# Shaping an antibody against a Pseudomonas STN domain protein

The starting design is an antibody Fv, a heavy and a light variable domain, with no reliably predicted way of sitting on its target, an STN domain-containing protein from Pseudomonas. All structures and binding effects described here are computed, and none is measured.

Target: MACSLADQRDYSIAGGTLSNALLEVGRLNGCSIVFDPGLISQMHSDGVRGHFSGYDVARMLLHSSGFELVLTANGTLTLQPADIQVKRTSAGRGV

Starting design: VH: EVQLVESGGGLVQPKGSLKLSCAASGFTFSNYTMNWVRQAPGKGLEWVARIRHKIRNYATYYADSVKDRFTISRDDSQSMLYLQMNNLKTEDTAMYYCVRDKSNYPSFSDSGILAYWGQGTLVTVSA VL: DIQMTQSTSSLSASLGDRVTISCRASQDIFIFLNWYQQKPDGTVKVLIYYAKQLESGVPSRFSGSGSGTDYSLTISNLEQEDIATYFCQQGDEPPLTFGGGTKLEIK

Structure prediction before any mutation:
Amino acid sequence: MACSLADQRDYSIAGGTLSNALLEVGRLNGCSIVFDPGLISQMHSDGVRGHFSGYDVARMLLHSSGFELVLTANGTLTLQPADIQVKRTSAGRGV
Amino acid sequence: EVQLVESGGGLVQPKGSLKLSCAASGFTFSNYTMNWVRQAPGKGLEWVARIRHKIRNYATYYADSVKDRFTISRDDSQSMLYLQMNNLKTEDTAMYYCVRDKSNYPSFSDSGILAYWGQGTLVTVSA
Amino acid sequence: DIQMTQSTSSLSASLGDRVTISCRASQDIFIFLNWYQQKPDGTVKVLIYYAKQLESGVPSRFSGSGSGTDYSLTISNLEQEDIATYFCQQGDEPPLTFGGGTKLEIK
Repeated sequence: MACSLADQRDYSIAGGTLSNALLEVGRLNGCSIVFDPGLISQMHSDGVRGHFSGYDVARMLLHSSGFELVLTANGTLTLQPADIQVKRTSAGRGV
Repeated sequence: EVQLVESGGGLVQPKGSLKLSCAASGFTFSNYTMNWVRQAPGKGLEWVARIRHKIRNYATYYADSVKDRFTISRDDSQSMLYLQMNNLKTEDTAMYYCVRDKSNYPSFSDSGILAYWGQGTLVTVSA
Repeated sequence: DIQMTQSTSSLSASLGDRVTISCRASQDIFIFLNWYQQKPDGTVKVLIYYAKQLESGVPSRFSGSGSGTDYSLTISNLEQEDIATYFCQQGDEPPLTFGGGTKLEIK
């Protein structure tokens, strides 16, 4: 019932819109993910299949999107732009 | 089946120019990010350039070693990938491969996984 | 730019052996690490993507592991057809970069 993105699970998220893929990750893990769908309305993903944590799946889906998933102070997950002005050392950065 | 056929390689003098082509078939070319990768004789693989599909506005990326000298482009209507190489140097001597990104589903591909490779076309830059 | 290092440039092994090839990234690339096999005739194929995902049609004796900066490719039960050069490659951010390759030979 509580949100848990840390647990390893078997995922089979179909290719399609990035928005639907992210919402599916949230639903599967009991997590509220809230974002303006207009930010990514024309973005697609190849989907994800395999055994991963929910954090890792979200990072894979957002790879090269220009966005990253962040946890807000009230426990809700949302999207924010990846920081393209600072060289990043982690996945999920866009140009 | 996926086919990538490179052409346009040959012998060229330093400071010269050459344009490589890659004819693609067996898949919906416009859905895929495309790359050029090269291998100098007896050396390892070096990524050269990348051009994304239409949804990413055909964004392009270059290795520092070729930036401002090489231009990657594509023609989705003809299923063709190109590499315009200007101001060539002896260091550019290599086999040049046309390479397609992987897709996990029938959707747009932007994975950075270099899944399908052509047979290559040889470029020799020699005085 | 992200530098990829394969510290072993050449490796000899016997048929049936278990072989491990290492790759290190100069920074955290999460799991966006891919492995390629280049046969002596120049043919290149992807074997493993996203550190540990086996490409369709690749024999199960190939496996990948790692995250962050340290990665490895393992070949169990080495076969003659596995004579090749193996490259790691990061797909985290452009420029896409390869390791220097590890040439595998049979004793």

Residues are numbered sequentially along each chain, not by an antibody numbering scheme. Each trial mutates the current lead, the best design so far, and is judged against it.

## The CDR3 loops and CDR-L1

Were the binder to carry heavy S103->D and light E93->Y, how would it fare against the starting design? It is predicted to bind worse. CDR-H3 gains a negative charge, while CDR-L3 trades one for an aromatic ring. Neither design settles into a dependable pose, so contacts cannot explain the decline.

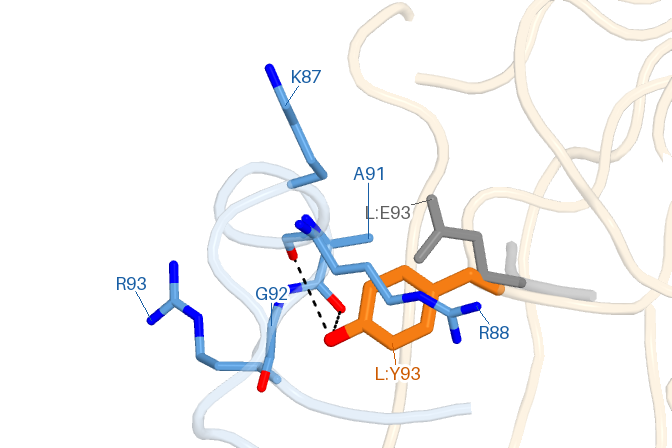
Light E93->Y beside target K87, R88 and R93, with the old side chain gray, the new one orange and target residues blue. Throughout, dashed lines are the polar contacts of just the one model drawn; the text counts only contacts that most of the models share.

Should light F30->L and light F32->N go into affinity maturation? No; they are predicted to undermine binding. CDR-L1 gives up two aromatic rings, which may cost useful packing surface, but the placement is still too uncertain to tell.

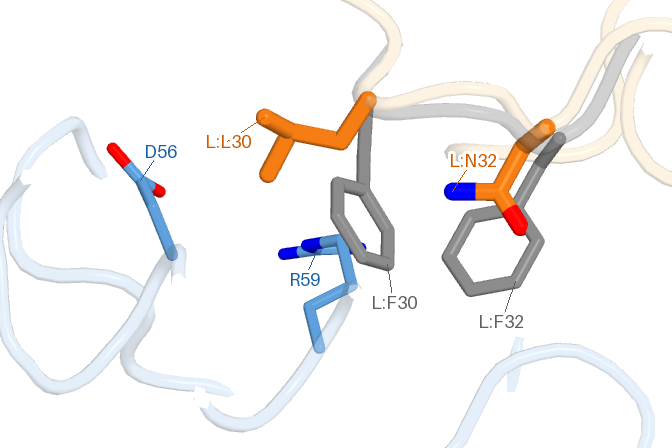
Light F30->L and F32->N, with target D56 and R59.

What does heavy F108->N do to complex formation? It is predicted to leave it about the same. A polar amide replaces a ring in CDR-H3, but with neither version docking convincingly, this says little about what the position needs.

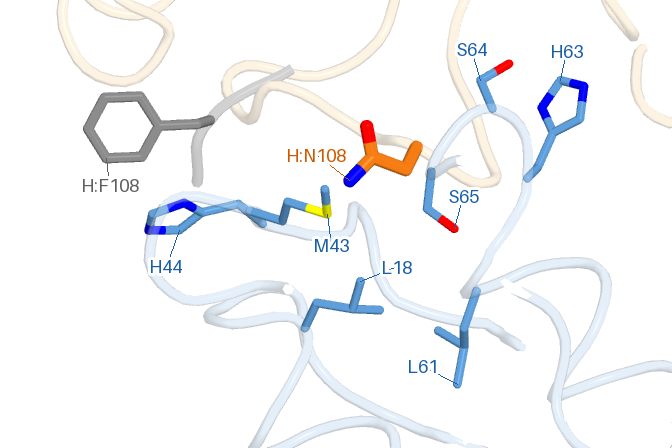
Heavy F108->N, with target M43, H44, H63 and S65.

How would the binder fare with heavy A115->G and light I31->L? It is predicted to do far better, and this becomes the current lead, carrying both mutations forward. A defined pose appears, with light L31 of CDR-L1 resting against target F52, on a strand, and D56 and M60, on a helix. Leucine's shape plausibly suits the nonpolar surface of F52 and M60. Heavy G115, in CDR-H3, has no lasting target contact, though it could alter how the loop bends. This trial alone cannot divide the credit.

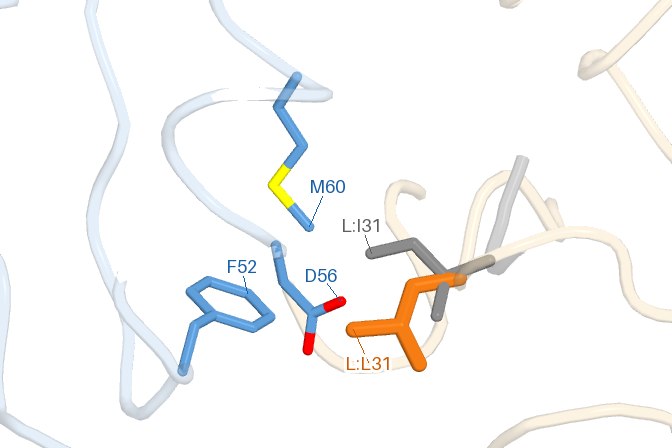
Light I31->L, with target F52, D56 and M60.

## CDR-L1 and the target helix

Should heavy N104->A and light L31->V be adopted? No; they are predicted to undermine binding severely. Heavy N104, in CDR-H3, only grazes target D46, whereas light L31 lies against F52, D56 and M60. The variant has no dependable pose. Valine may be too short for that patch, although the alanine could also contribute.

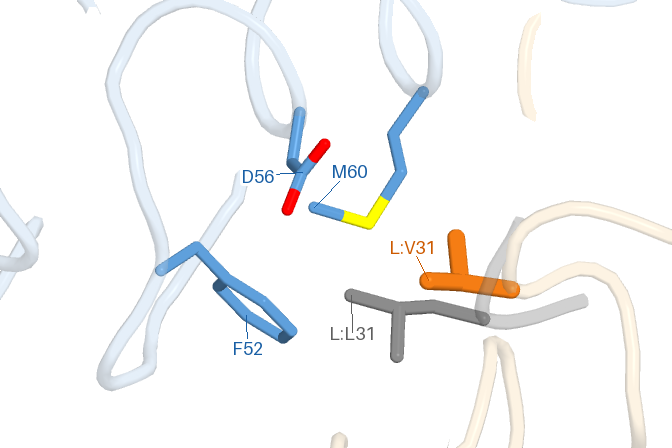
Light L31->V, with target F52, D56 and M60.

What effect do light L31->T and light G91->R have on the complex? Its formation is predicted to be strongly disfavoured, and the pose becomes uncertain. Threonine brings a shorter, polar side chain to the leucine's patch. In CDR-L3, a bulky, charged arginine replaces a glycine that just brushes target H63. Either change could be responsible.

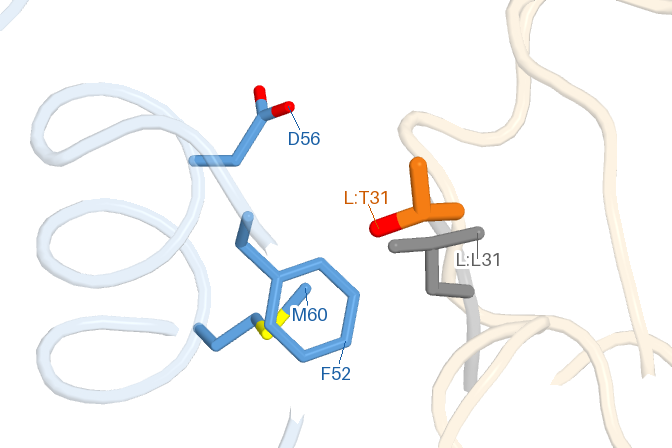
Light L31->T, with target F52, D56 and M60.

Were the binder to carry light F32->S, how would it compare with the current lead? It is expected to bind far worse. The CDR-L1 phenylalanine lies across target R59, M60 and H63, side chains that all pack well against an aromatic face. With serine, no clear pose survives, suggesting that the ring helps anchor the binder.

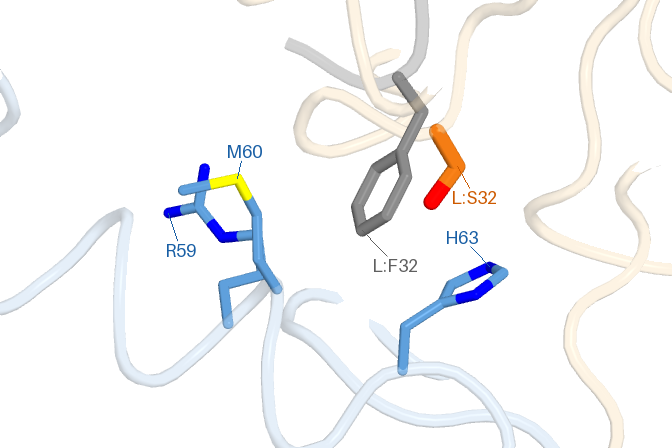
Light F32->S, with target R59, M60 and H63.

## CDR-H3 and the light-chain loops

Do heavy S103->H and heavy P106->L belong in the next design? No; binding is expected to suffer greatly. Heavy S103 hydrogen-bonds to target D46, while the histidine merely leans against it. Leucine at heavy 106 keeps proline's packing and backbone hydrogen bond with target H44. The lost serine bond or the loss of proline's stiffness in CDR-H3 may be at fault, but the trial cannot separate them.

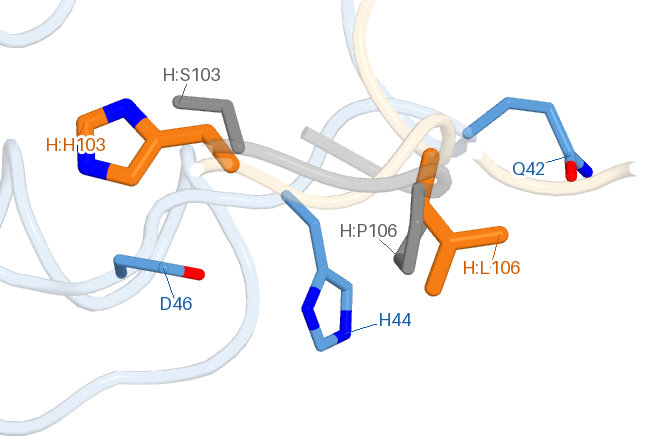
Heavy S103->H and P106->L, with target Q42, H44 and D46.

How do heavy S107->V and light I29->Q affect complex formation? They are predicted to disfavour it strongly, leaving no reliable pose. Heavy S107 nestles against target S45, where a branched valine might fit poorly. Light I29 has no regular target contact, but a hydrophobic residue here often supports CDR-L1 from within, so glutamine might unsettle that loop.

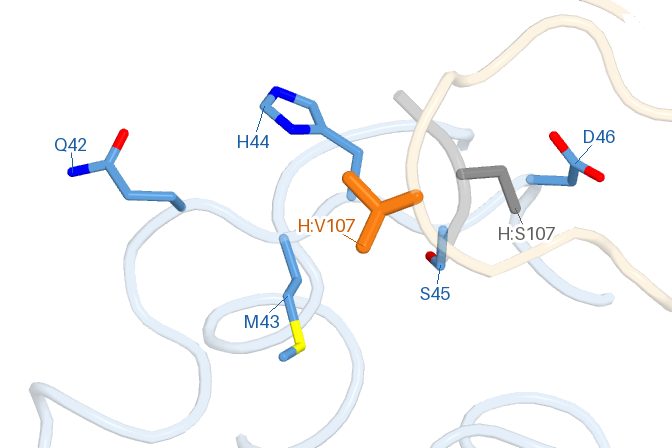
Heavy S107->V, with target H44, S45 and D46.

How would the binder fare with light L31->I alone? It is predicted to do far worse. Isoleucine keeps the contact with target M60 but loses F52 and D56, and the pose shifts. Light F30 picks up D56, while light F32 loses R59 and heavy D110 loses its backbone hydrogen bonds to target H63.

Because heavy G115 is still present, this reversion isolates the leucine's value. Isoleucine, valine and threonine all branch next to the backbone. Leucine branches one carbon further out, which probably lets it span the patch.

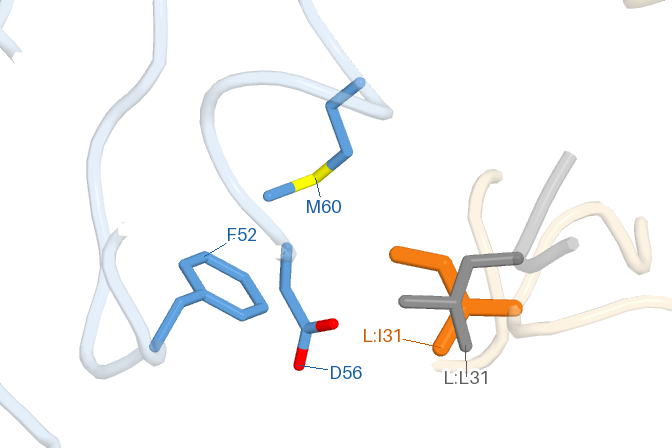
Light L31->I, with target F52, D56 and M60.

Should heavy S111->R go into affinity maturation? No; it is predicted to weaken binding sharply. The CDR-H3 serine only skims target H63. Arginine packs against and hydrogen-bonds to H63 and forms a salt bridge with target D46, but it does so in a different pose. The long side chain probably cannot fit the existing arrangement, and attractive local contacts need not repay that cost.

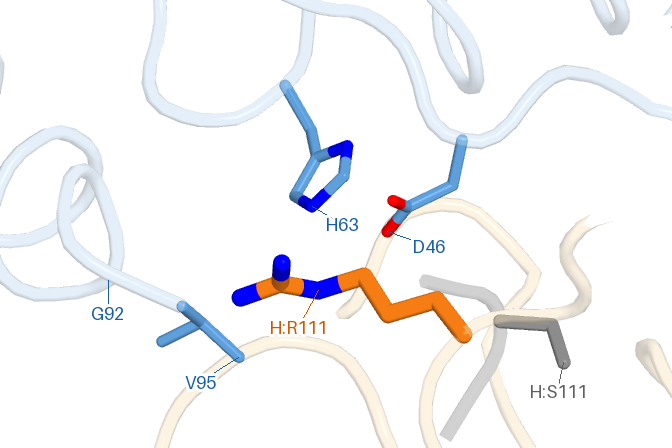
Heavy S111->R, with target D46 and H63.

What do light F30->D and light K52->S mean for the complex? Its formation is predicted to be strongly disfavoured. Light F30 rests on target R59, while light K52, in CDR-L2, lies along target F52 and hydrogen-bonds to the backbone of H51. Aspartate might seem a natural partner for R59, yet the variant has no settled pose. Both replacements remove packing surface, and either may be to blame.

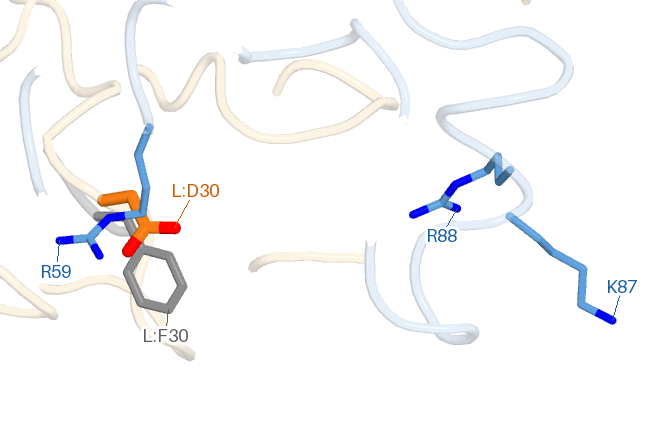
Light F30->D, with target R59, K87 and R88.

Were the binder to carry heavy D110->R and light F32->L, how would it do? It is expected to fare far worse, with no trustworthy pose. Heavy D110 hydrogen-bonds to target H63 through its backbone, so the charge reversal may act by disturbing CDR-H3. Leucine keeps light 32 hydrophobic but lacks the flat face that covers target R59, M60 and H63. The two effects cannot be told apart.

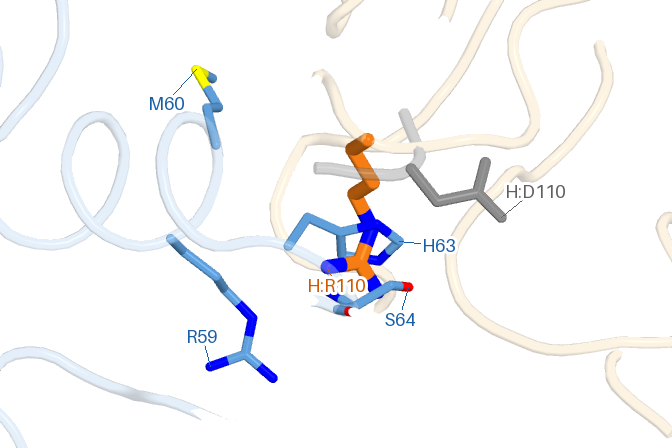
Heavy D110->R, with target R59, M60, H63 and S64.

## The heavy-chain loops and CDR-L3

Is heavy Y32->H worth adopting? Yes; it is predicted to boost binding greatly, and the variant becomes the current lead. Neither residue at this CDR-H1 position keeps contact with the target. The gains appear in CDR-H3: heavy Y105 now packs against target G15, and heavy S109 meets target L62 and hydrogen-bonds to the backbone of L61. The smaller ring may let CDR-H3 settle better, though the contacts do not show how.

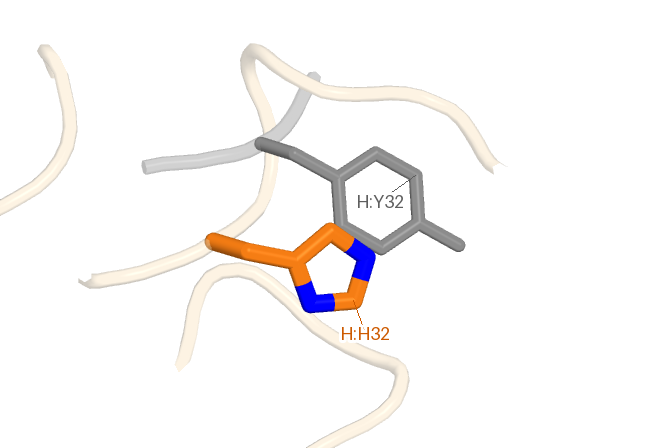
Heavy Y32->H, with no target residue close enough to be drawn.

How does heavy S109->Y change complex formation? It is predicted to disfavour it strongly. Serine fits against target L61, L62 and H63. Tyrosine instead hydrogen-bonds to the backbone of target H44 and packs against H44, S45, H63 and S64. The pose shifts, and although light Q53 gains packing on target R49, heavy S107 loses S45, and heavy F108 and D110 lose their backbone pairings with H44 and H63. The ring seems too large, displacing its neighbours.

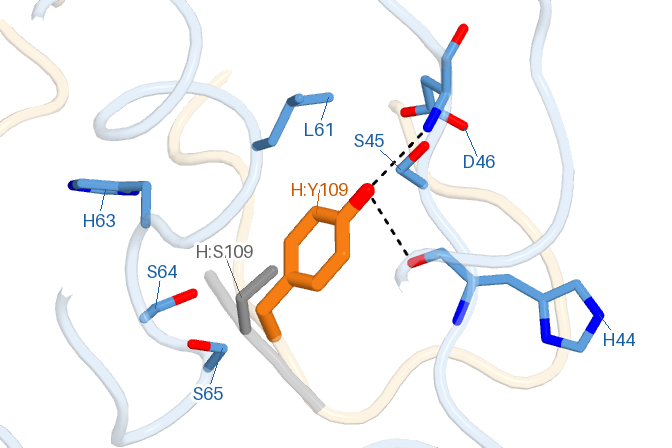
Heavy S109->Y, with target H44, S45, L61, H63 and S64.

How would heavy Y105->R fare relative to the current lead? It is predicted to do worse. Arginine still rests on target G15 and adds a salt bridge to D46, but gives up tyrosine's hydrogen bond to the G15 backbone. Heavy S107 gains a bond to the target H44 backbone, while heavy S109 loses its hold on L61 and L62. The new interactions apparently do not make up for those lost.

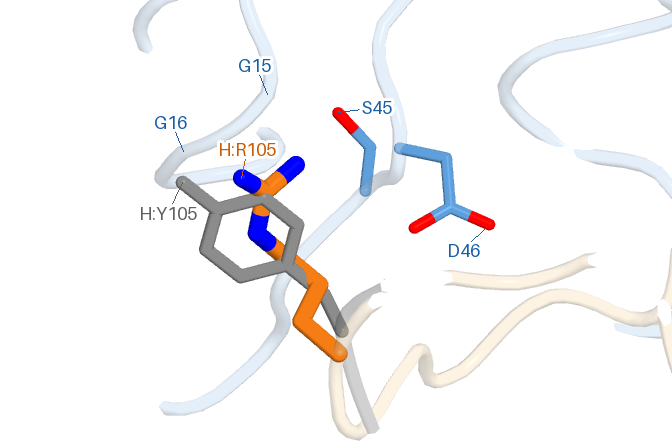
Heavy Y105->R, with target G15 and D46.

Should light P95->T be taken forward? No; it is expected to undermine binding severely. The CDR-L3 proline packs against target A91, whereas threonine makes no lasting contact. The pose shifts, giving hydrogen bonds from heavy R52 to the target S64 backbone and from the light G91 backbone to target H63. However, heavy S107 loses target S45, and heavy F108 loses both M43 and its backbone bond with H44. Proline probably holds CDR-L3 in a shape that supports the neighbouring CDR-H3.

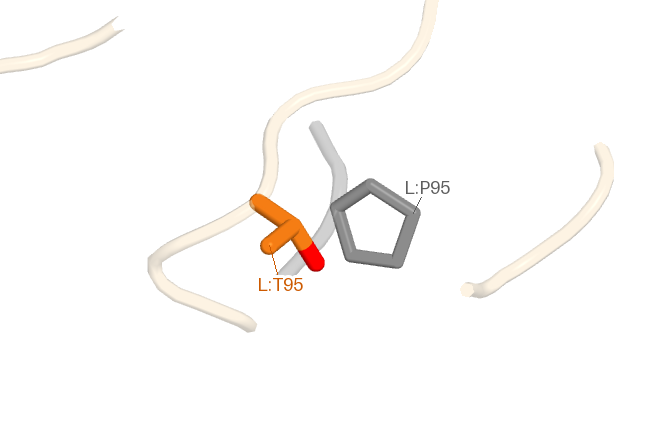
Light P95->T, with no target residue near enough to be shown.

## What the target wants

The best design carries heavy Y32->H, heavy A115->G and light I31->L. It is predicted to bind far better than the start, with a confidently modelled interface.

Final design: VH: EVQLVESGGGLVQPKGSLKLSCAASGFTFSNHTMNWVRQAPGKGLEWVARIRHKIRNYATYYADSVKDRFTISRDDSQSMLYLQMNNLKTEDTAMYYCVRDKSNYPSFSDSGILGYWGQGTLVTVSA VL: DIQMTQSTSSLSASLGDRVTISCRASQDIFLFLNWYQQKPDGTVKVLIYYAKQLESGVPSRFSGSGSGTDYSLTISNLEQEDIATYFCQQGDEPPLTFGGGTKLEIK

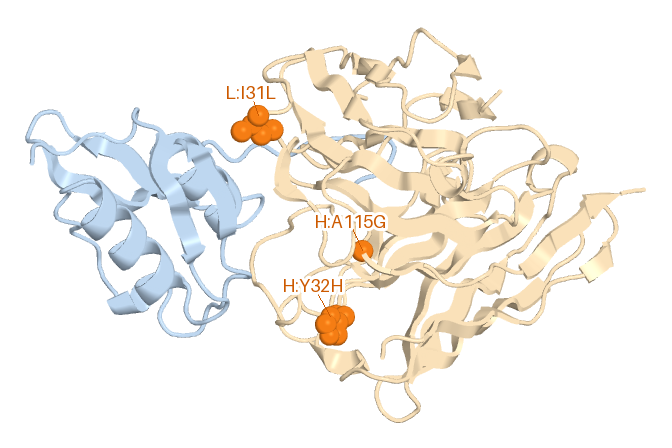
The whole final complex, with the target pale blue, the binder pale orange and side chains that differ from the start as orange spheres.

The predictions favour hydrophobic coverage of target F52 and the helix bearing D56, R59 and M60. Leucine at light 31 and phenylalanine at light 32 have the clearest support. Light F30 and Y50 extend that coverage, while light K52 and Q53 lie against F52 and hydrogen-bond to the target strand's backbone.

In CDR-H3, the models favour a close fit, with the backbones of heavy F108 and D110 paired to target H44 and H63. Small serines suit heavy 109 and 111, and tyrosine at heavy 105 reaches target G15. Heavy S103 and S107 meet target D46 and S45, though neither was mutated alone. Away from the contact surface, histidine is preferred to tyrosine at heavy 32, while the value of heavy G115 remains unresolved. Light P94 and P95, with heavy framework T60 and Y61, hold the target loop from A91 to G94.

The predictions argue against branching next to the backbone at light 31, losing the ring at light 32 or the proline at light 95, and adding bulk at heavy 109 or 111. They also discourage chasing target D46 with arginine: both salt bridges form in the models, yet both designs are predicted to bind worse.